The starting design, an 80-residue minibinder, sat across a strand and a helix of its target, a DUF3718 domain-containing protein from Alteromonadales.

Target sequence: MKIRAALLSLFISSSALSGELVRGATIEEVANTASNLKVFYIKVKGGNGPCANRSIIFPASQAPSPEAYERAFSIALAAAASGKKIRAHNYIDDDCHGAGFIGMFSE

Starting binder sequence: DEEQLDNPSMSELKPDSTKEEIIDFFHRLFSQVIPNPKLYFKDGKLIFLAPNRILEIEIIEQKNGSFFFRLRLIKELPNQ

Predicted starting complex, target first:
Amino acid sequence: MKIRAALLSLFISSSALSGELVRGATIEEVANTASNLKVFYIKVKGGNGPCANRSIIFPASQAPSPEAYERAFSIALAAAASGKKIRAHNYIDDDCHGAGFIGMFSE
Amino acid sequence: DEEQLDNPSMSELKPDSTKEEIIDFFHRLFSQVIPNPKLYFKDGKLIFLAPNRILEIEIIEQKNGSFFFRLRLIKELPNQ
């Protein structure tokens, strides 16, 4: 019985990676959309996570605030220009079309 | 360690922005992470040069009069 409960705990532990869309990727493309100025996307190369080597979409509604959305856009542009690695996060689930955060690593 | 930037606004880039305003925006942003970024227009596209990267920034006008821009990595060299 205890062994079966431990196996269930392992399944729960695997969900701890939920929300991290990619880590350690570089950016090949950043664009806003003319049809919706409240969204941008990035196209990433490499990294780890469910959105590695994919497009990741940043709706303004997924950011914690309008200021956080603008920071994410600026970080994405700077990361694409510099080639620095990034991570991206979805605060709700692991949908690549619902990112609310991007961080750029110093190295 | 994660970088922090001055928070330039997406709204600074508008459909009616001039070429000078567009260059100034990207120059201010990129100067935070790249020393002496070089930006110039060629064939209607904004070209950005860095020591190991060439990027192209397109301003794409839609048929309905709206537009967007797209920044793409054109070339990346290995360690220089």

The binder's fourth strand paired with the target backbone at Glu28, Val30 and Asn32, while its first helix and nearby side chains covered the target helix from Phe73 to Ser82. Its N-terminal loop ran alongside target Met104 to Ser106. All structures and binding effects described here were computed, not measured.

The first step, Val33→Leu/Arg53→Asn in the binder, was predicted to be very harmful. Val33 had rested against target Ala78 and Ser82, and Arg53 had hydrogen-bonded to the backbone of target Ala80 and Ala81. The variant could not be placed reliably, so its new contacts were unknown.

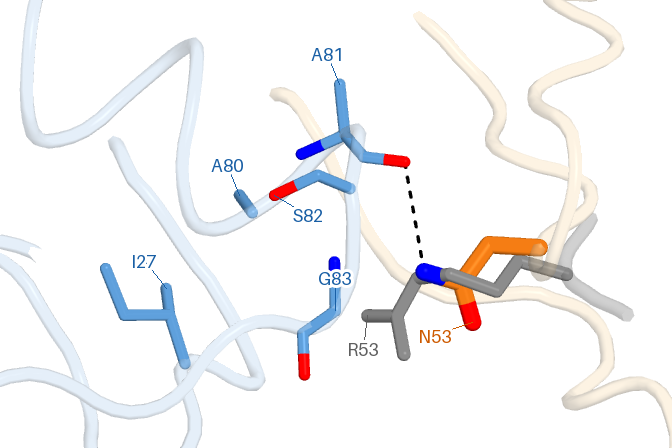
Arg53→Asn near target Ala80 to Gly83, with the old side chain gray, the new one orange and target residues blue. Each close-up shows one of several predicted models, with close polar atoms joined by dashes; the text counts only contacts that most of the models share.

Glu3→Tyr/Phe68→Tyr was predicted to be harmless, but offered no gain and was not kept. Binder Tyr3 exchanged a salt bridge to target Lys84 for packing against it, retaining the backbone bond to target Met104. Binder Tyr68 covered target Ala31 to Ala34 just as phenylalanine had.

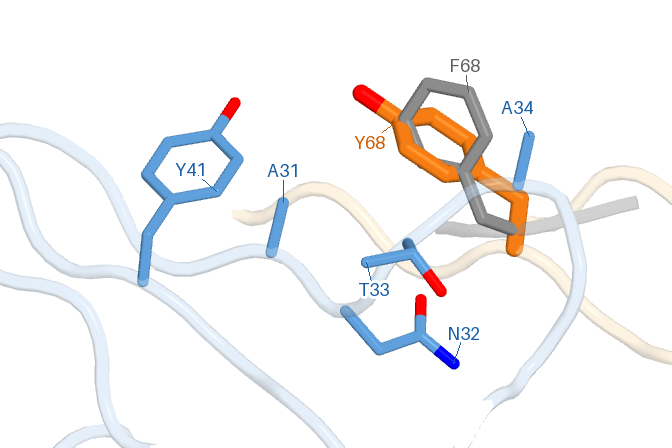
Phe68→Tyr beside target Ala31 to Ala34 and Tyr41.

For Met10→Asn/Arg53→Val, the prediction was severely harmful. The pair removed the methionine touching target Phe73 and the arginine at the end of the target helix. No dependable bound arrangement emerged, and the two effects could not be separated.

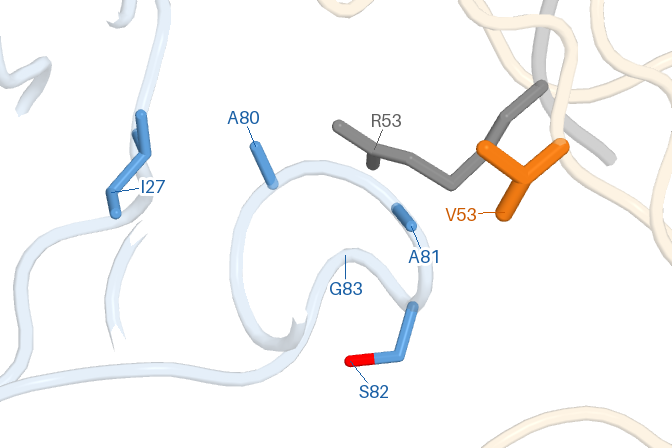
Arg53→Val with target Ile27 and Ala80 to Gly83.

Arg53→Met alone was predicted to be very harmful, again leaving the binder's placement uncertain. Methionine is long, but cannot donate side-chain hydrogen bonds. Arginine probably capped the free carbonyls of target Ala80 and Ala81 at the helix end, and nothing here took over that role.

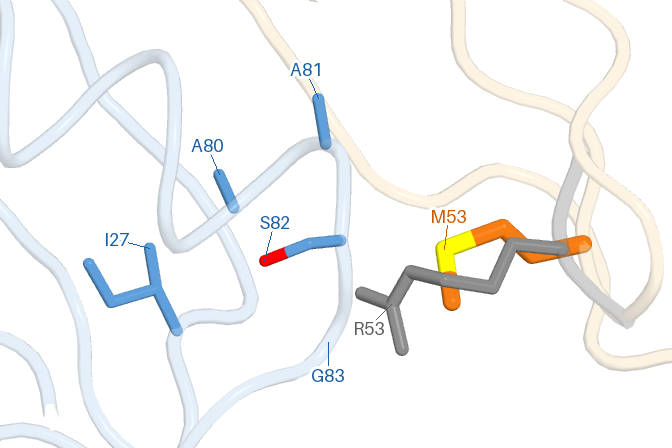
Arg53→Met near target Ala80 to Gly83.

The next step, Leu5→Lys/Phe67→Glu, was computed to be harmful. Binder Glu67 gained a backbone bond to target Ala34, which phenylalanine had only grazed, but Lys5 lost leucine's contact with target Ile75. The binder's first two residues also let go of target Arg87, Phe105 and Ser106, suggesting a loosened N-terminal loop.

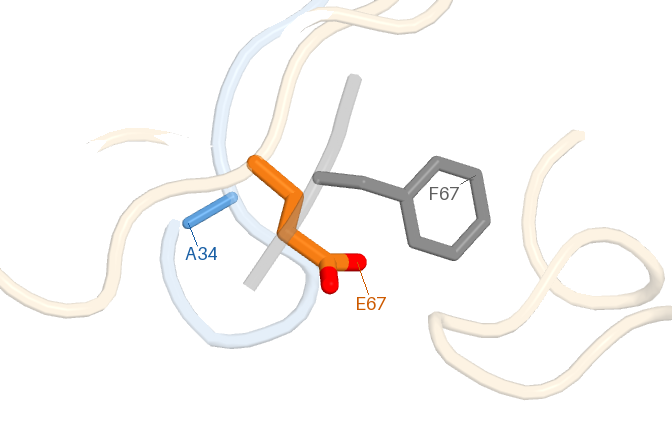
Phe67→Glu beside target Ala34.

Asp1→Ser/Phe67→Leu was predicted to be helpful and replaced the starting design as the running best. Binder Ser1 kept the backbone pairing with target Ser106 and added hydrogen bonding to that residue, while the backbone of Leu67 bonded to target Asn32. Elsewhere, binder Met10 reached target Leu77 and binder Val33 reached target Lys84. Either mutation could have supplied the benefit.

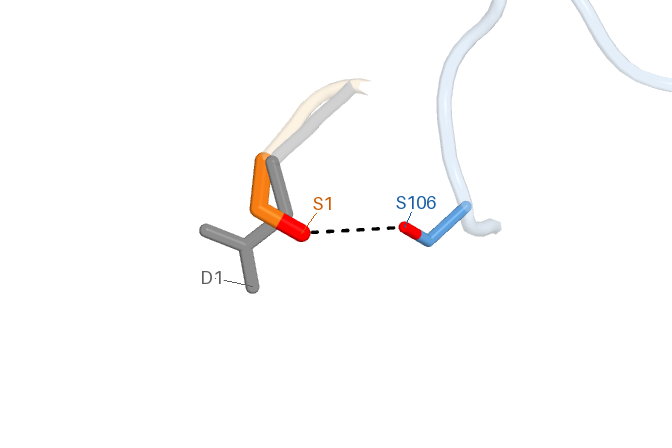
Asp1→Ser beside target Ser106.

Against this design, Leu5→Tyr/Leu55→Met was predicted to be strongly harmful. Binder Tyr5 gave up leucine's packing with target Ile75 and Met104, and position 55 shifted from target Ala81 to Ala80. Binder Arg53 also lost its bond to target Ala81, so both the loop and the helix cap appeared disturbed.

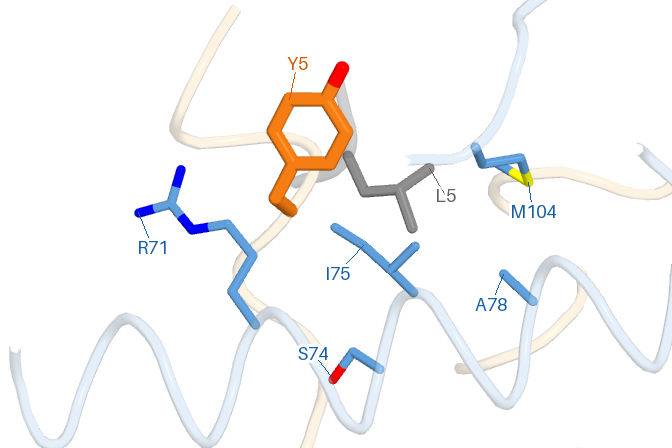
Leu5→Tyr among target Arg71, Ser74, Ile75, Ala78 and Met104.

A very harmful effect was predicted for Val33→Ser/Phe48→Tyr. Binder Val33 had nestled among target Ala78, Ser82, Lys84 and Met104, which the smaller, polar serine scarcely reached. Binder Tyr48 still met target Ala81. Lost nonpolar packing was a plausible cause, although neither mutation was tested alone.

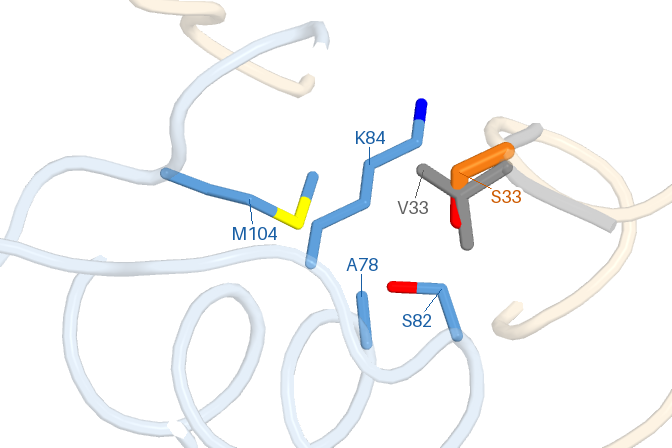
Val33→Ser among target Ala78, Ser82, Lys84 and Met104.

Leu5→Phe/Phe69→Asp was predicted to be highly harmful. Binder Phe5 kept target Ile75 but traded Met104 for Ala78. Binder Asp69 stayed paired with target Asn32 yet lost target Phe73, a nonpolar ring ill suited to a carboxylate. Binder Phe68 gained contacts, but the N-terminal loop lost its backbone pairing with target Met104 and Ser106.

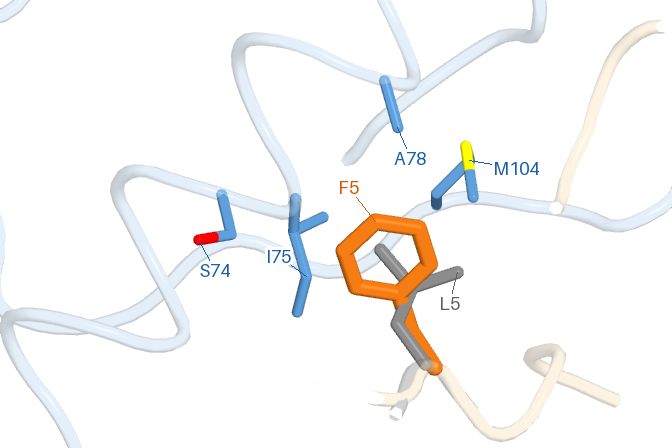
Leu5→Phe with target Ser74, Ile75, Ala78 and Met104.

Phe69→Ile, predicted to be helpful, was carried into the running best. Both residues bonded through their backbone to target Asn32 and touched target Phe73, so the contacts did not explain the gain. The preference of β-branched isoleucine for strands may have steadied the paired edge.

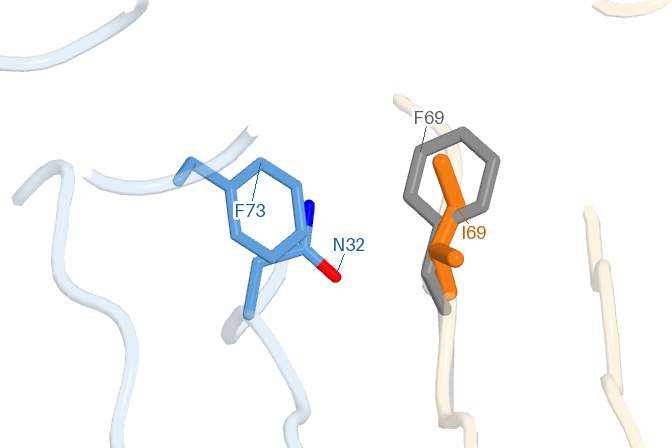
Phe69→Ile beside target Asn32 and Phe73.

The computed effect of Phe30→Ile/Ser66→Met was very harmful. In the binder's first helix, Phe30 had spanned target Leu77, Ala78 and Ala81; isoleucine reached only the last, which binder Ile34 no longer touched. Position 66, previously without a stable partner, merely brushed target Ala34 and Ser35. The ring's broad coverage was probably missed.

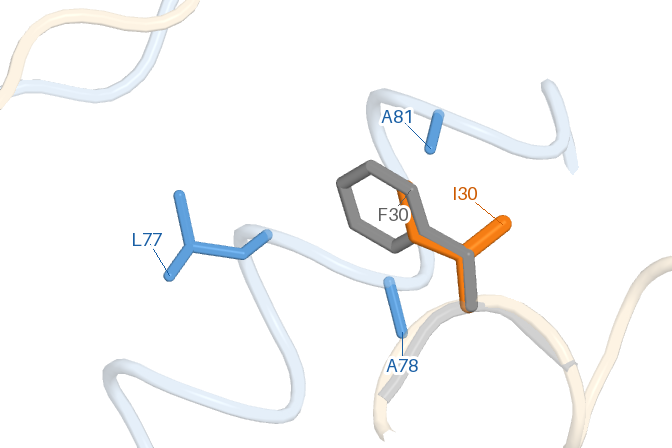
Phe30→Ile facing target Leu77, Ala78 and Ala81.

Arg53→Leu/Leu67→Thr was predicted to be severely harmful. Binder Thr67 preserved the backbone bond to target Asn32, but Leu53 could not hydrogen-bond to target Ala80 and Ala81 and hardly touched them. Packing by binder Val33 and Ile34 also thinned. This again suggested a cost to leaving the helix end uncapped.

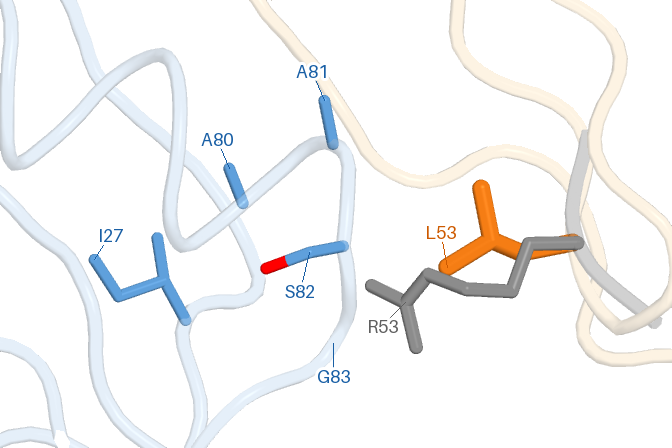
Arg53→Leu near target Ile27 and Ala80 to Gly83.

On its own, Leu73→Phe was predicted to be very harmful. This fourth-strand position kept both its backbone bond and its packing with target Glu28, leaving the result unexplained by contacts. The larger, rigid ring may have been difficult to accommodate.

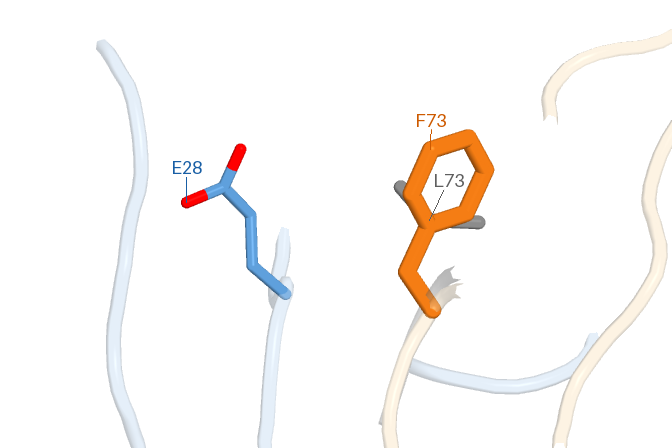
Leu73→Phe beside target Glu28.

Asn64→Asp was predicted to be neutral and was set aside. This binder loop residue went from grazing target Ser35 to resting against Asn36, a peripheral contact that seemed to matter little.

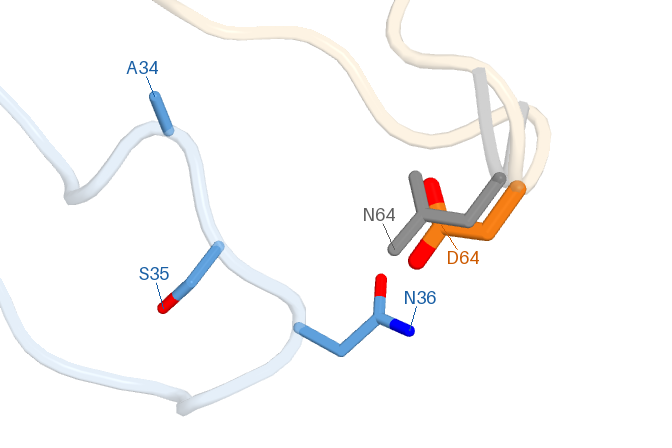
Asn64→Asp near target Ala34, Ser35 and Asn36.

The step Glu3→Ile/Phe48→Val was predicted to be helpful, and both mutations entered the running best. Binder Ile3 gave up the salt bridge but lay against target Lys84, Met104, Phe105 and Ser106, with its backbone bond intact. Binder Val48 fell short of target Ala81, while binder Asn7 gained a hydrogen bond to target Ser74. Nonpolar packing by the loop may have outweighed the losses, though the credit could not be assigned to one mutation.

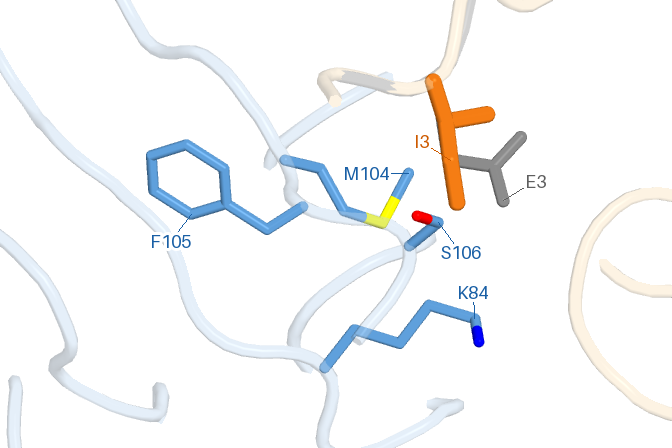
Glu3→Ile with target Lys84 and Met104 to Ser106.

Leu55→Ile/Arg72→Ala was computed to be harmless, leaving the running best unchanged. Binder Ile55 touched target Ala81 as leucine had, whereas Ala72 largely lost arginine's contact with target Glu29. That long side chain appeared dispensable.

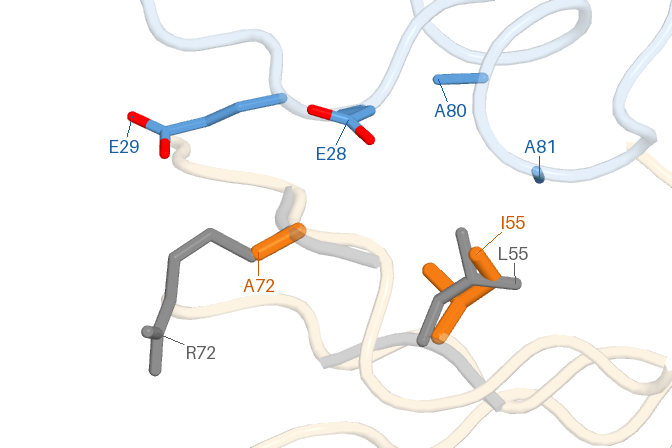
Leu55→Ile/Arg72→Ala with target Glu28, Glu29, Ala80 and Ala81.

The prediction for Phe68→Glu was essentially neutral, and it was not adopted. Glutamate touched target Thr33 instead of Ala31 and Asn32. New contacts, including those from binder Ser66 to target Ala34, may have offset packing lost at target Glu29 and Ala78.

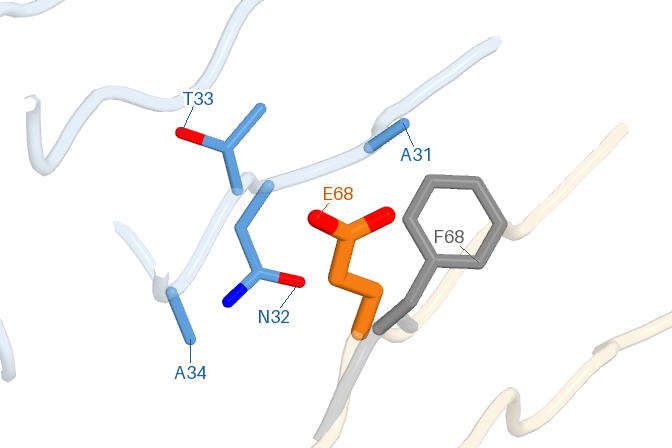
Phe68→Glu beside target Ala31 to Ala34.

Ser1→Gln/Arg70→Tyr was predicted to be harmless without displacing the running best. Binder Gln1 retained the backbone bonding to target Ser106 but not serine's side-chain bond, and Tyr70 covered target Glu29 and Ala31 as arginine had. Binder Asn7 and Met10 lost target Ser74 and Leu77, respectively, at no evident net cost.

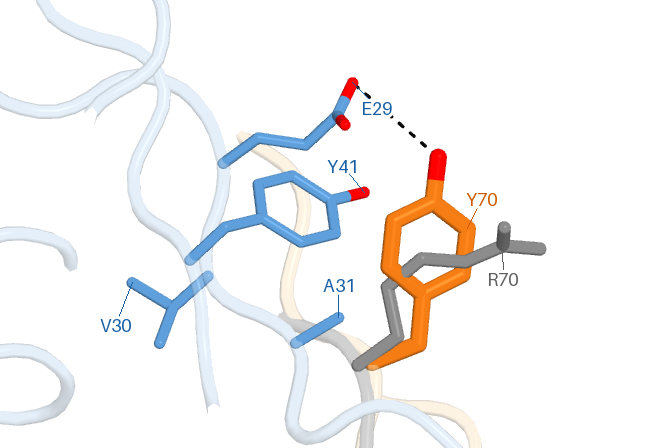
Arg70→Tyr with target Glu29, Val30, Ala31 and Tyr41.

Arg53→Leu/Leu55→Trp was predicted to be harmless, though it was not carried forward. Binder Leu53 again lacked arginine's hydrogen bonds, but Trp55 now bonded to the backbone of target Ala81 and extended its packing to target Glu28 and Ala80. The indole NH probably took over the helix cap, which would explain why leucine was tolerated here and not alongside Leu67→Thr.

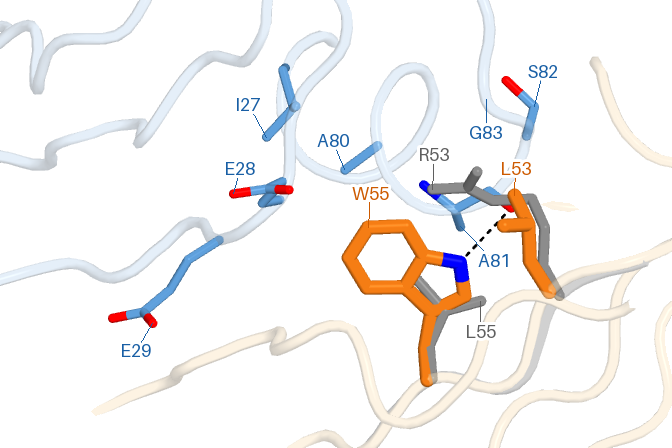
Arg53→Leu/Leu55→Trp with target Ile27 to Glu29 and Ala80 to Gly83.

The best design overall carried Asp1→Ser/Glu3→Ile/Phe48→Val/Phe67→Leu/Phe69→Ile. It was predicted to be far better than the start, with a confidently modelled interface.

Final binder sequence: SEIQLDNPSMSELKPDSTKEEIIDFFHRLFSQVIPNPKLYFKDGKLIVLAPNRILEIEIIEQKNGSLFIRLRLIKELPNQ

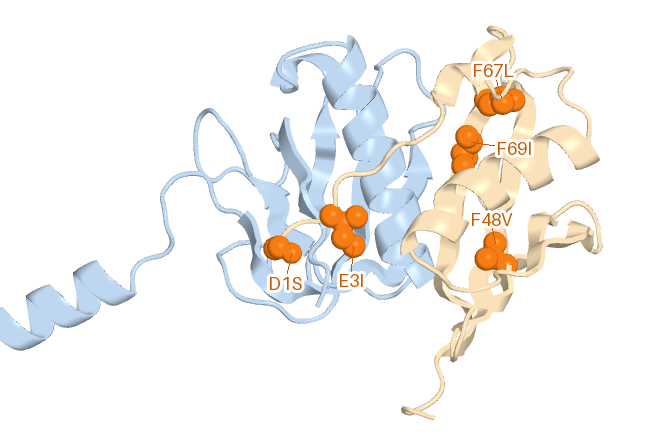
The final complex, with the target pale blue, the binder pale orange and side chains that differ from the start as orange spheres.

The predictions favored a binder that offered a hydrogen-bond donor to the end of the target helix at Ala81, through Arg53 or, apparently, tryptophan at binder position 55. Along that helix they favored nonpolar side chains of matched size, namely binder Leu5, Phe30 and Val33, although these were only changed in paired mutations. Along the target strand they favored continuous backbone pairing, with isoleucine at binder position 69 and leucine at 73. The preferred N-terminal loop stayed paired with target Met104 and Ser106, and carried a nonpolar Ile3 in the best design.

Binder positions 64, 68, 70 and 72 tolerated the substitutions tried, and the salt bridge to target Lys84 seemed optional. The predictions argued against removing the helix cap without a substitute or placing phenylalanine at binder position 73. Less directly, they disfavored shrinking positions 30 or 33, putting a charged or aromatic residue at 5, and introducing an acid at 69.